The target is a DUF1722 domain-containing protein.

Target sequence: MKHKNIRRECEDLWAKNKYYVLSKSHKAYLEIREYLKEKEVDIMHLNQKIEKVREMEESKKDFSNAILHVWGYFKKEASEIEKQEFFNRLEEYMDGKNNQKYVVEYINDLLKKYPNKYLQESTLLRGEQDETMA

Starting minibinder sequence: MEELKKYLKENGLTARTFYILALYRGGEAPLEELIKMSDEELRKMARKFYEEHYPEDDDSNDFFYQ

The two are predicted to dock like this:
Amino acid sequence: MKHKNIRRECEDLWAKNKYYVLSKSHKAYLEIREYLKEKEVDIMHLNQKIEKVREMEESKKDFSNAILHVWGYFKKEASEIEKQEFFNRLEEYMDGKNNQKYVVEYINDLLKKYPNKYLQESTLLRGEQDETMA
Amino acid sequence: MEELKKYLKENGLTARTFYILALYRGGEAPLEELIKMSDEELRKMARKFYEEHYPEDDDSNDFFYQ
């Protein structure tokens, strides 16, 4: 079962990092998805692919796309005021009036009110906290 | 598609052009109509579009990359 344990580790690592990767590069996201379809996968190789993405410059288009998918987890629970605030922050980011952290902070506020374990483990949303805990 | 690419090159990526890109590629309206809409009209239309067509999962129908 060695390959099965390694594949599960890769899938777990990917689940935590896929929105972060998507926020940096849609192309890299698709490439890693294709890599994970291979017969044999390697946890160190996957981690290297993910770490390479950290070196990429911010992309307004990629981040906005990724955070809209994350927003999708809240769209049925969020109040109209909360929907307005999310989109106001996203618009300010897209217009260059604020940074990605401003949007992510609001998502984390929503996550406190509407908990979701999958998102709570996402490095896009937890990256700064994980760095301080390391 | 060349018309959209030219529009984005001339105007850059902003909240307004981001909404226009999504709505045009999603088939909601022709570009000439979208570029005449107010920011408030585009915002309302795009927010509804995302609620209807942007699932929370990571699947590949991301209109920004077609």

All structures and effects described here are computed predictions, and real binding may differ.

## Design 1

The binder is changed by Ala15 to Met and Glu56 to Leu, and the predicted result is weaker binding than the starting sequence, which remains the baseline. In helix 2, Met15 adds a contact with target Leu90. In the loop, Leu56 meets target His69 but gives up target Tyr73 and a backbone hydrogen bond to target Tyr19. These losses may outweigh the gains.

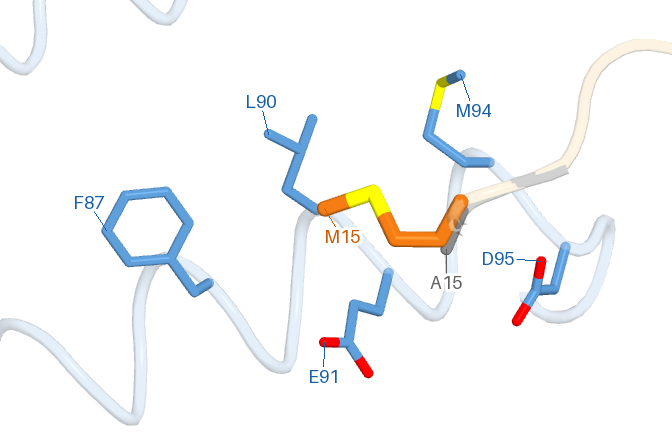
Ala15 to Met, with the old side chain in gray, the new in orange, and target residues including Leu90, Glu91 and Met94 in blue. Here and below, any dashes link polar atoms that lie close in one sampled model; the text follows the consensus of the predictions, so the two can differ.

## Design 2

Following Leu13 to Phe and Tyr50 to Leu, the binder is expected to bind more tightly. Loop residue Phe13 loses a backbone hydrogen bond to target Lys60 but reaches target Met94, while Leu50 in helix 4 still lies against target Leu68 and Phe87. Better hydrophobic fit at either site could be responsible. Both mutations enter the baseline.

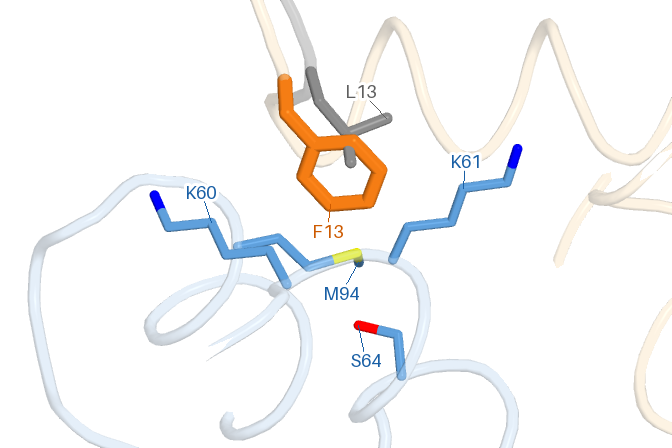
Leu13 to Phe beside target Lys60, Lys61 and Met94.

## Design 3

Arg43 to Lys with Tyr65 to Arg is predicted to leave affinity about the same, so the baseline stands. Lys43 in helix 4 loses the salt bridge to target Glu91, and loop residue Arg65 retains only target His26. A new salt bridge from binder Asp57 to target Lys18 may help compensate.

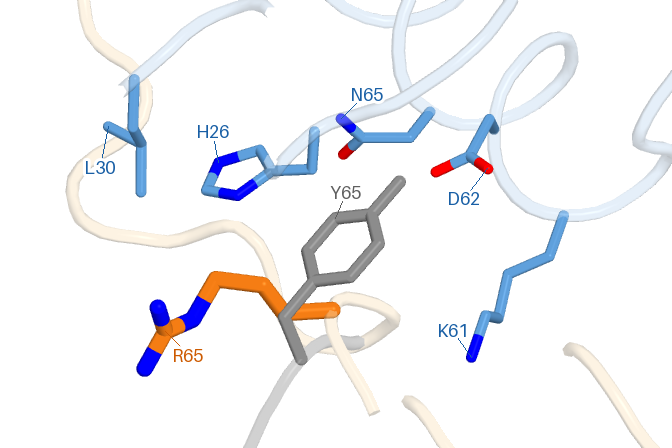
Tyr65 to Arg near target His26, Lys61, Asp62 and Asn65.

## Design 4

The variant with Tyr54 to Phe and Tyr65 to Phe binds much like the baseline in the model and is not kept. These loop residues lose their hydrogen bonds, including those to target Asn65 and Asp62, respectively. Both rings keep most of their other contacts, suggesting that the hydroxyls add little.

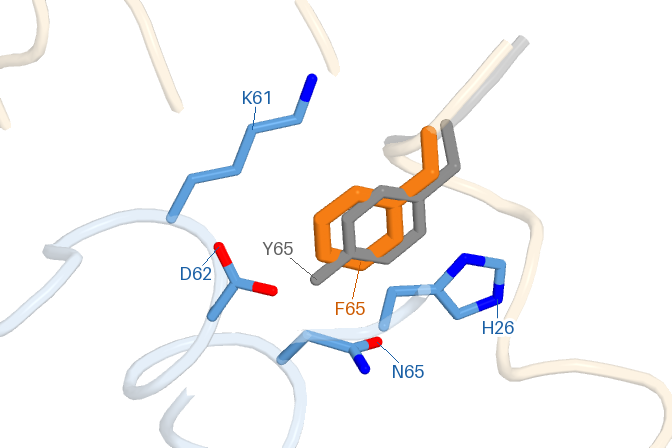
Tyr65 to Phe among target His26, Lys61, Asp62 and Asn65.

## Design 5

The complex bearing Glu51 to Val and Pro55 to Phe is predicted to be about as tight as the baseline, which is retained. Val51 in helix 4 preserves contact with target Lys83 and Phe87, and Phe55 in the loop rests against target Lys75. New backbone hydrogen bonds to target Lys75 and His69 bring no evident benefit.

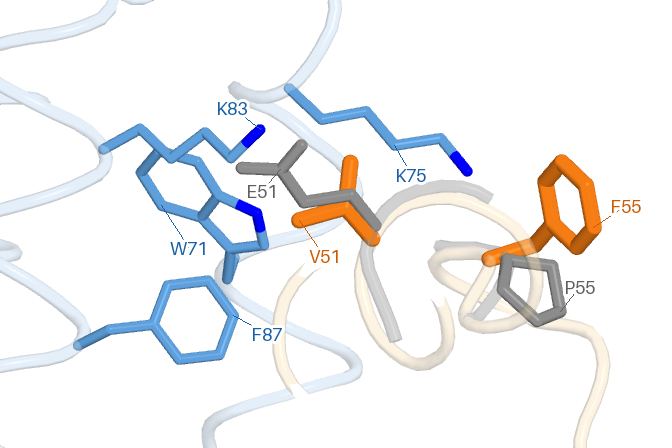
Glu51 to Val and Pro55 to Phe near target Lys75, Lys83 and Phe87.

## Design 6

The mutations are Tyr19 to Ile and Glu56 to Trp, and a large loss of predicted binding follows. Trp56 touches target Gly72 and Tyr73 as glutamate does, but Ile19 in helix 2 loses hold of target Glu91 and Met94. Binder Arg47 also loses its bonds to target Asn88 and Glu91. The shorter, branched isoleucine may fail to support this patch, although tryptophan could share the blame. Neither is kept.

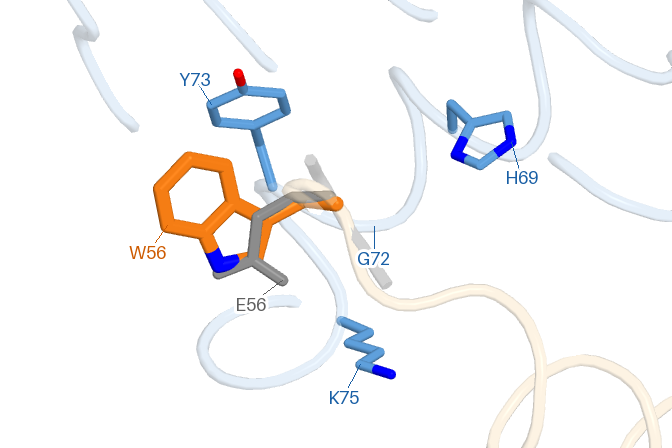
Glu56 to Trp beside target Gly72 and Tyr73.

## Design 7

After Phe13 to Val, Arg47 to Leu and Asn61 to His, the binder is expected to bind about as tightly as before, and the baseline stays. Val13 loses target Lys61 and Met94, Leu47 in helix 4 cannot bond to target Asn88 or Glu91, and loop position 61 remains peripheral. New hydrogen bonds from binder Arg43 to target Gln84 and Asn88 may offset the losses.

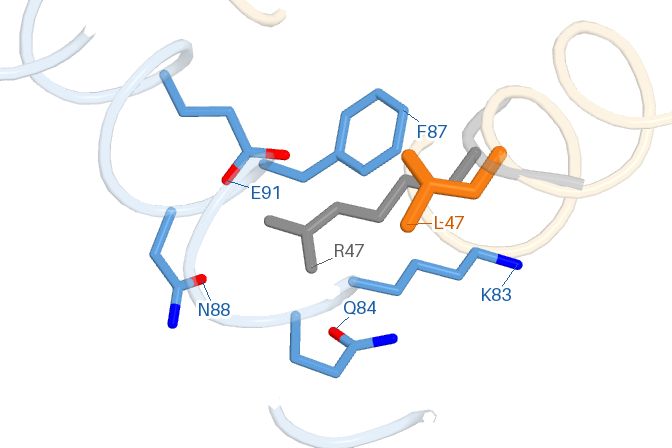
Arg47 to Leu near target Lys83, Phe87, Asn88 and Glu91.

## Design 8

Phe13 to Tyr with Glu56 to Leu is predicted to preserve affinity and is not carried forward. Tyr13 keeps only target Lys61, and Leu56 has no stable partner on the target. The contacts do not explain why these losses are tolerated.

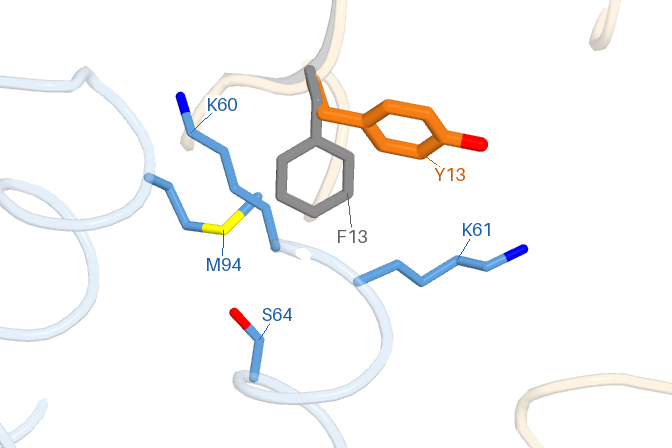
Phe13 to Tyr beside target Lys60, Lys61 and Met94.

## Design 9

The variant with Glu51 to Asp and Tyr54 to Lys roughly matches the baseline in computed binding and does not replace it. Lys54 gives up the ring's contacts with target Asn65, Leu68 and His69. Asp51 forms a salt bridge with target Lys83 and a backbone hydrogen bond to target Lys75, possibly balancing that loss.

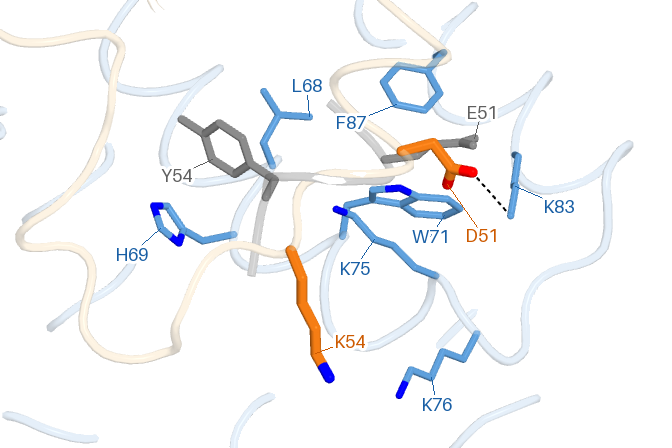
Tyr54 to Lys and Glu51 to Asp near target Leu68, His69, Lys75 and Lys83.

## Design 10

With Tyr19 to Phe and Glu56 to Asp, the modelled complex is tighter, and this design becomes the baseline. Phe19 lacks the hydrogen bond to target Glu91 but still sits against that residue and target Met94. Asp56 leaves target Gly72 and Tyr73 and only grazes target His69. No added interaction clearly explains the gain, though a less polar ring may suit the surface around the methionine.

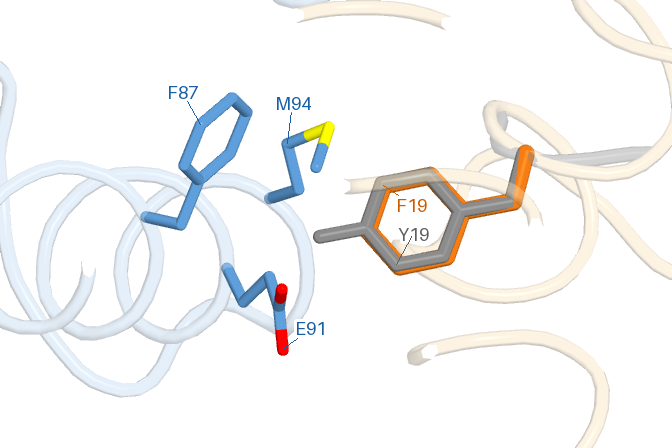
Tyr19 to Phe beside target Phe87, Glu91 and Met94.

## Design 11

The binder takes Arg47 to Ala and Glu51 to Asp, and predicted binding is impaired, so both are dropped. Ala47 still touches target Phe87 but loses the hydrogen bond to target Asn88 and the salt bridge to target Glu91. Asp51 adds hydrogen bonds to target Trp71 and Lys75, which apparently do not make up the difference.

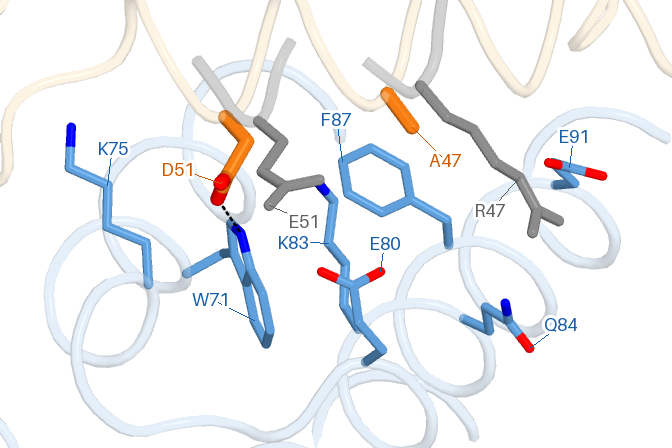
Glu51 to Asp and Arg47 to Ala near target Trp71, Lys83, Phe87 and Glu91.

## Design 12

Following Thr14 to Ser and Glu51 to Asp, binding is expected to stay near the baseline, which is unchanged. Either residue at loop position 14 only brushes target Met94 and Asp95. Asp51 again bonds to target Trp71, and its tolerance here points to Ala47 as the likelier liability in design 11.

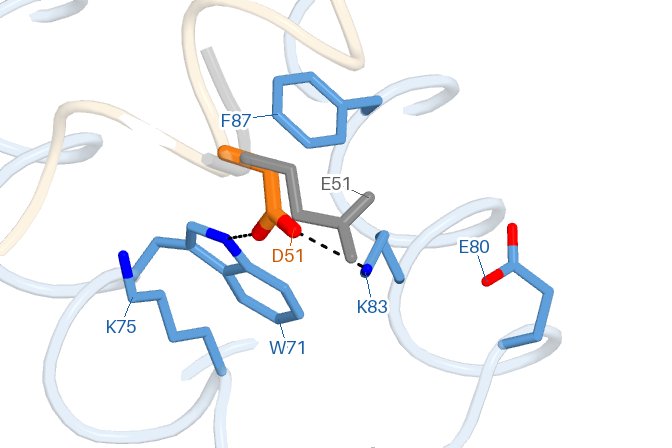
Glu51 to Asp among target Trp71, Lys75, Lys83 and Phe87.

## Design 13

Phe19 to Asn with Tyr65 to Thr is predicted to reduce affinity and is set aside. Asn19 loses target Met94 and scarcely reaches target Glu91, while Thr65 holds only target Lys61. Binder Leu50 also parts from target Leu68. Small polar side chains probably cover these surfaces less well than rings, but the two effects cannot be separated.

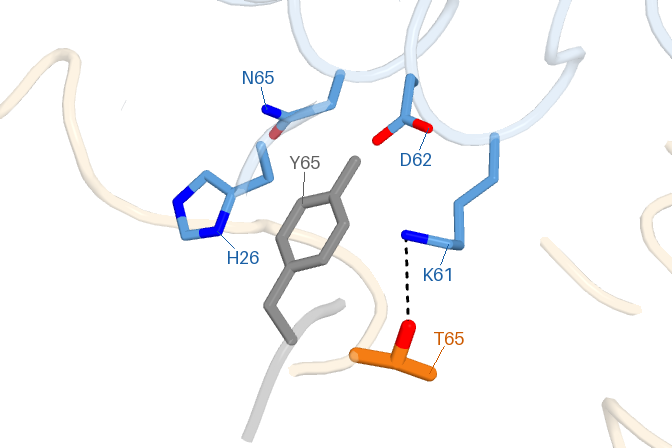
Tyr65 to Thr near target His26, Lys61, Asp62 and Asn65.

## Design 14

The variant with Arg47 to Leu and Glu51 to Asp is predicted to bind about as well as the baseline, which stands. It differs from design 11 only at position 47, where leucine loses the same polar bonds as alanine. Leucine may cover target Phe87 better, and binder Arg43 again gains hydrogen bonds to target Gln84 and Asn88.

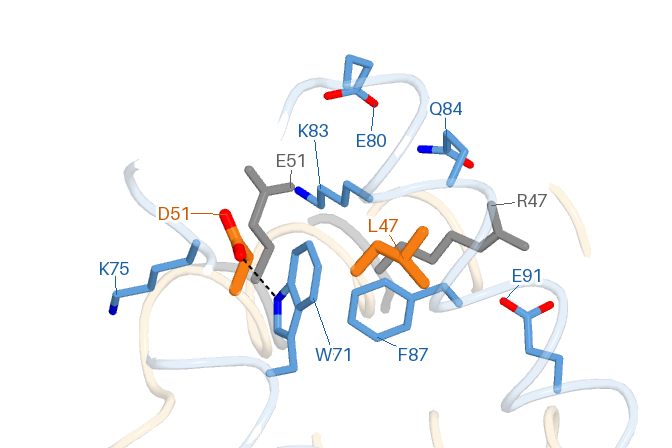
Glu51 to Asp and Arg47 to Leu near target Trp71, Lys83, Gln84 and Phe87.

## Design 15

The complex bearing Phe19 to Tyr and Tyr65 to Phe is predicted to be looser, and neither mutation is kept. Tyr19 regains its hydrogen bond to target Glu91 but loses target Met94, and Phe65 cannot hydrogen bond to target Asp62. Binder Leu50 loses target Leu68. Together with designs 4 and 10, this suggests a preference for phenylalanine at position 19, although no design isolates it.

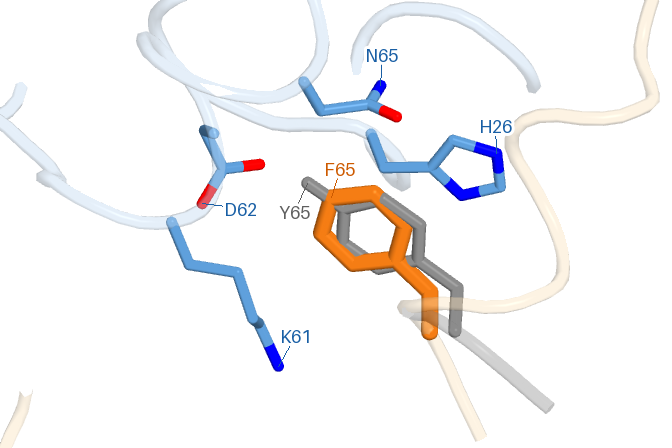
Tyr65 to Phe beside target His26, Lys61, Asp62 and Asn65.

## Design 16

The binder is changed by Leu21 to Glu, Pro55 to Asp and Asp56 to Glu, and predicted binding is enhanced. Glu21 in helix 2 turns a marginal contact with target Lys61 into a salt bridge, Asp55 pairs with target Lys75, and Glu56 returns to target Tyr73. Charge complementarity with the lysines plausibly contributes. All three mutations are kept.

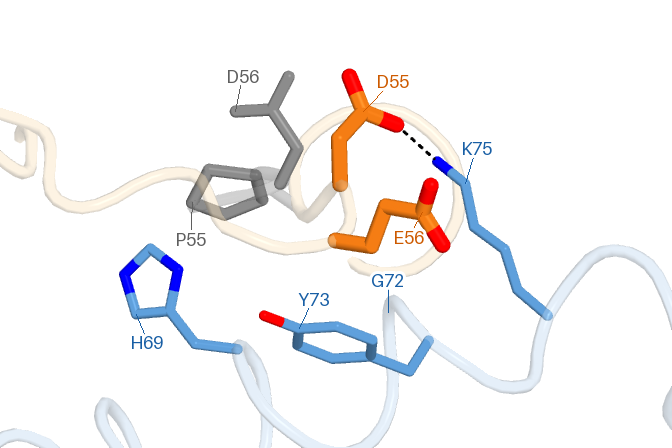
Pro55 to Asp and Asp56 to Glu near target His69, Tyr73 and Lys75.

## Overall design and target preferences

Design 16 is the best overall, with a confidently modelled interface and far better predicted binding than the start. Its net mutations are Leu13 to Phe, Tyr19 to Phe, Leu21 to Glu, Tyr50 to Leu and Pro55 to Asp.

Final sequence: MEELKKYLKENGFTARTFFIEALYRGGEAPLEELIKMSDEELRKMARKFLEEHYDEDDDSNDFFYQ

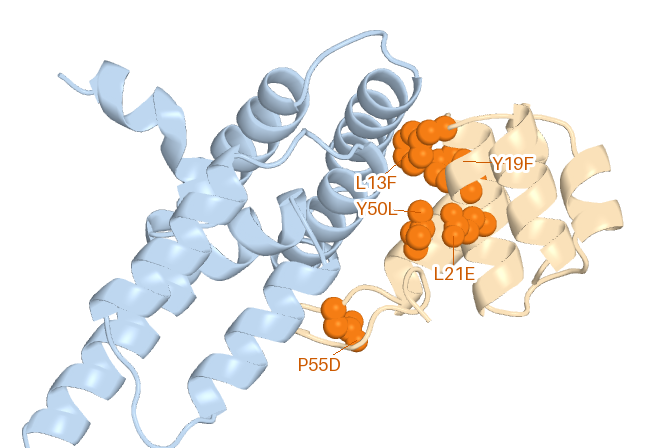
The final complex, with the target in pale blue, the binder in pale orange and side chains that differ from the start as orange spheres.

The predictions favor a hydrophobic center, with binder Phe13, Ala15, Phe18 and Phe19 around target Met94, and binder Leu50 against target Leu68 and Phe87. Binder Tyr54, Asp62, Phe64 and Tyr65 extend the interface along target Lys61, Asn65 and His69, though positions 54 and 65 tolerate some substitutions.

Around this center, they favor complementary charges: acidic side chains at binder positions 21, 51 and 55 for target Lys61, Lys83 and Lys75, and arginines at binder positions 43 and 47 for target Glu91. Leucine also appears acceptable at 47, whereas alanine is best avoided. On the less certain evidence of combined mutations, the predictions favor a plain aromatic ring at binder position 19 and argue against isoleucine or asparagine there, methionine at 15, tryptophan at 56 and threonine at 65.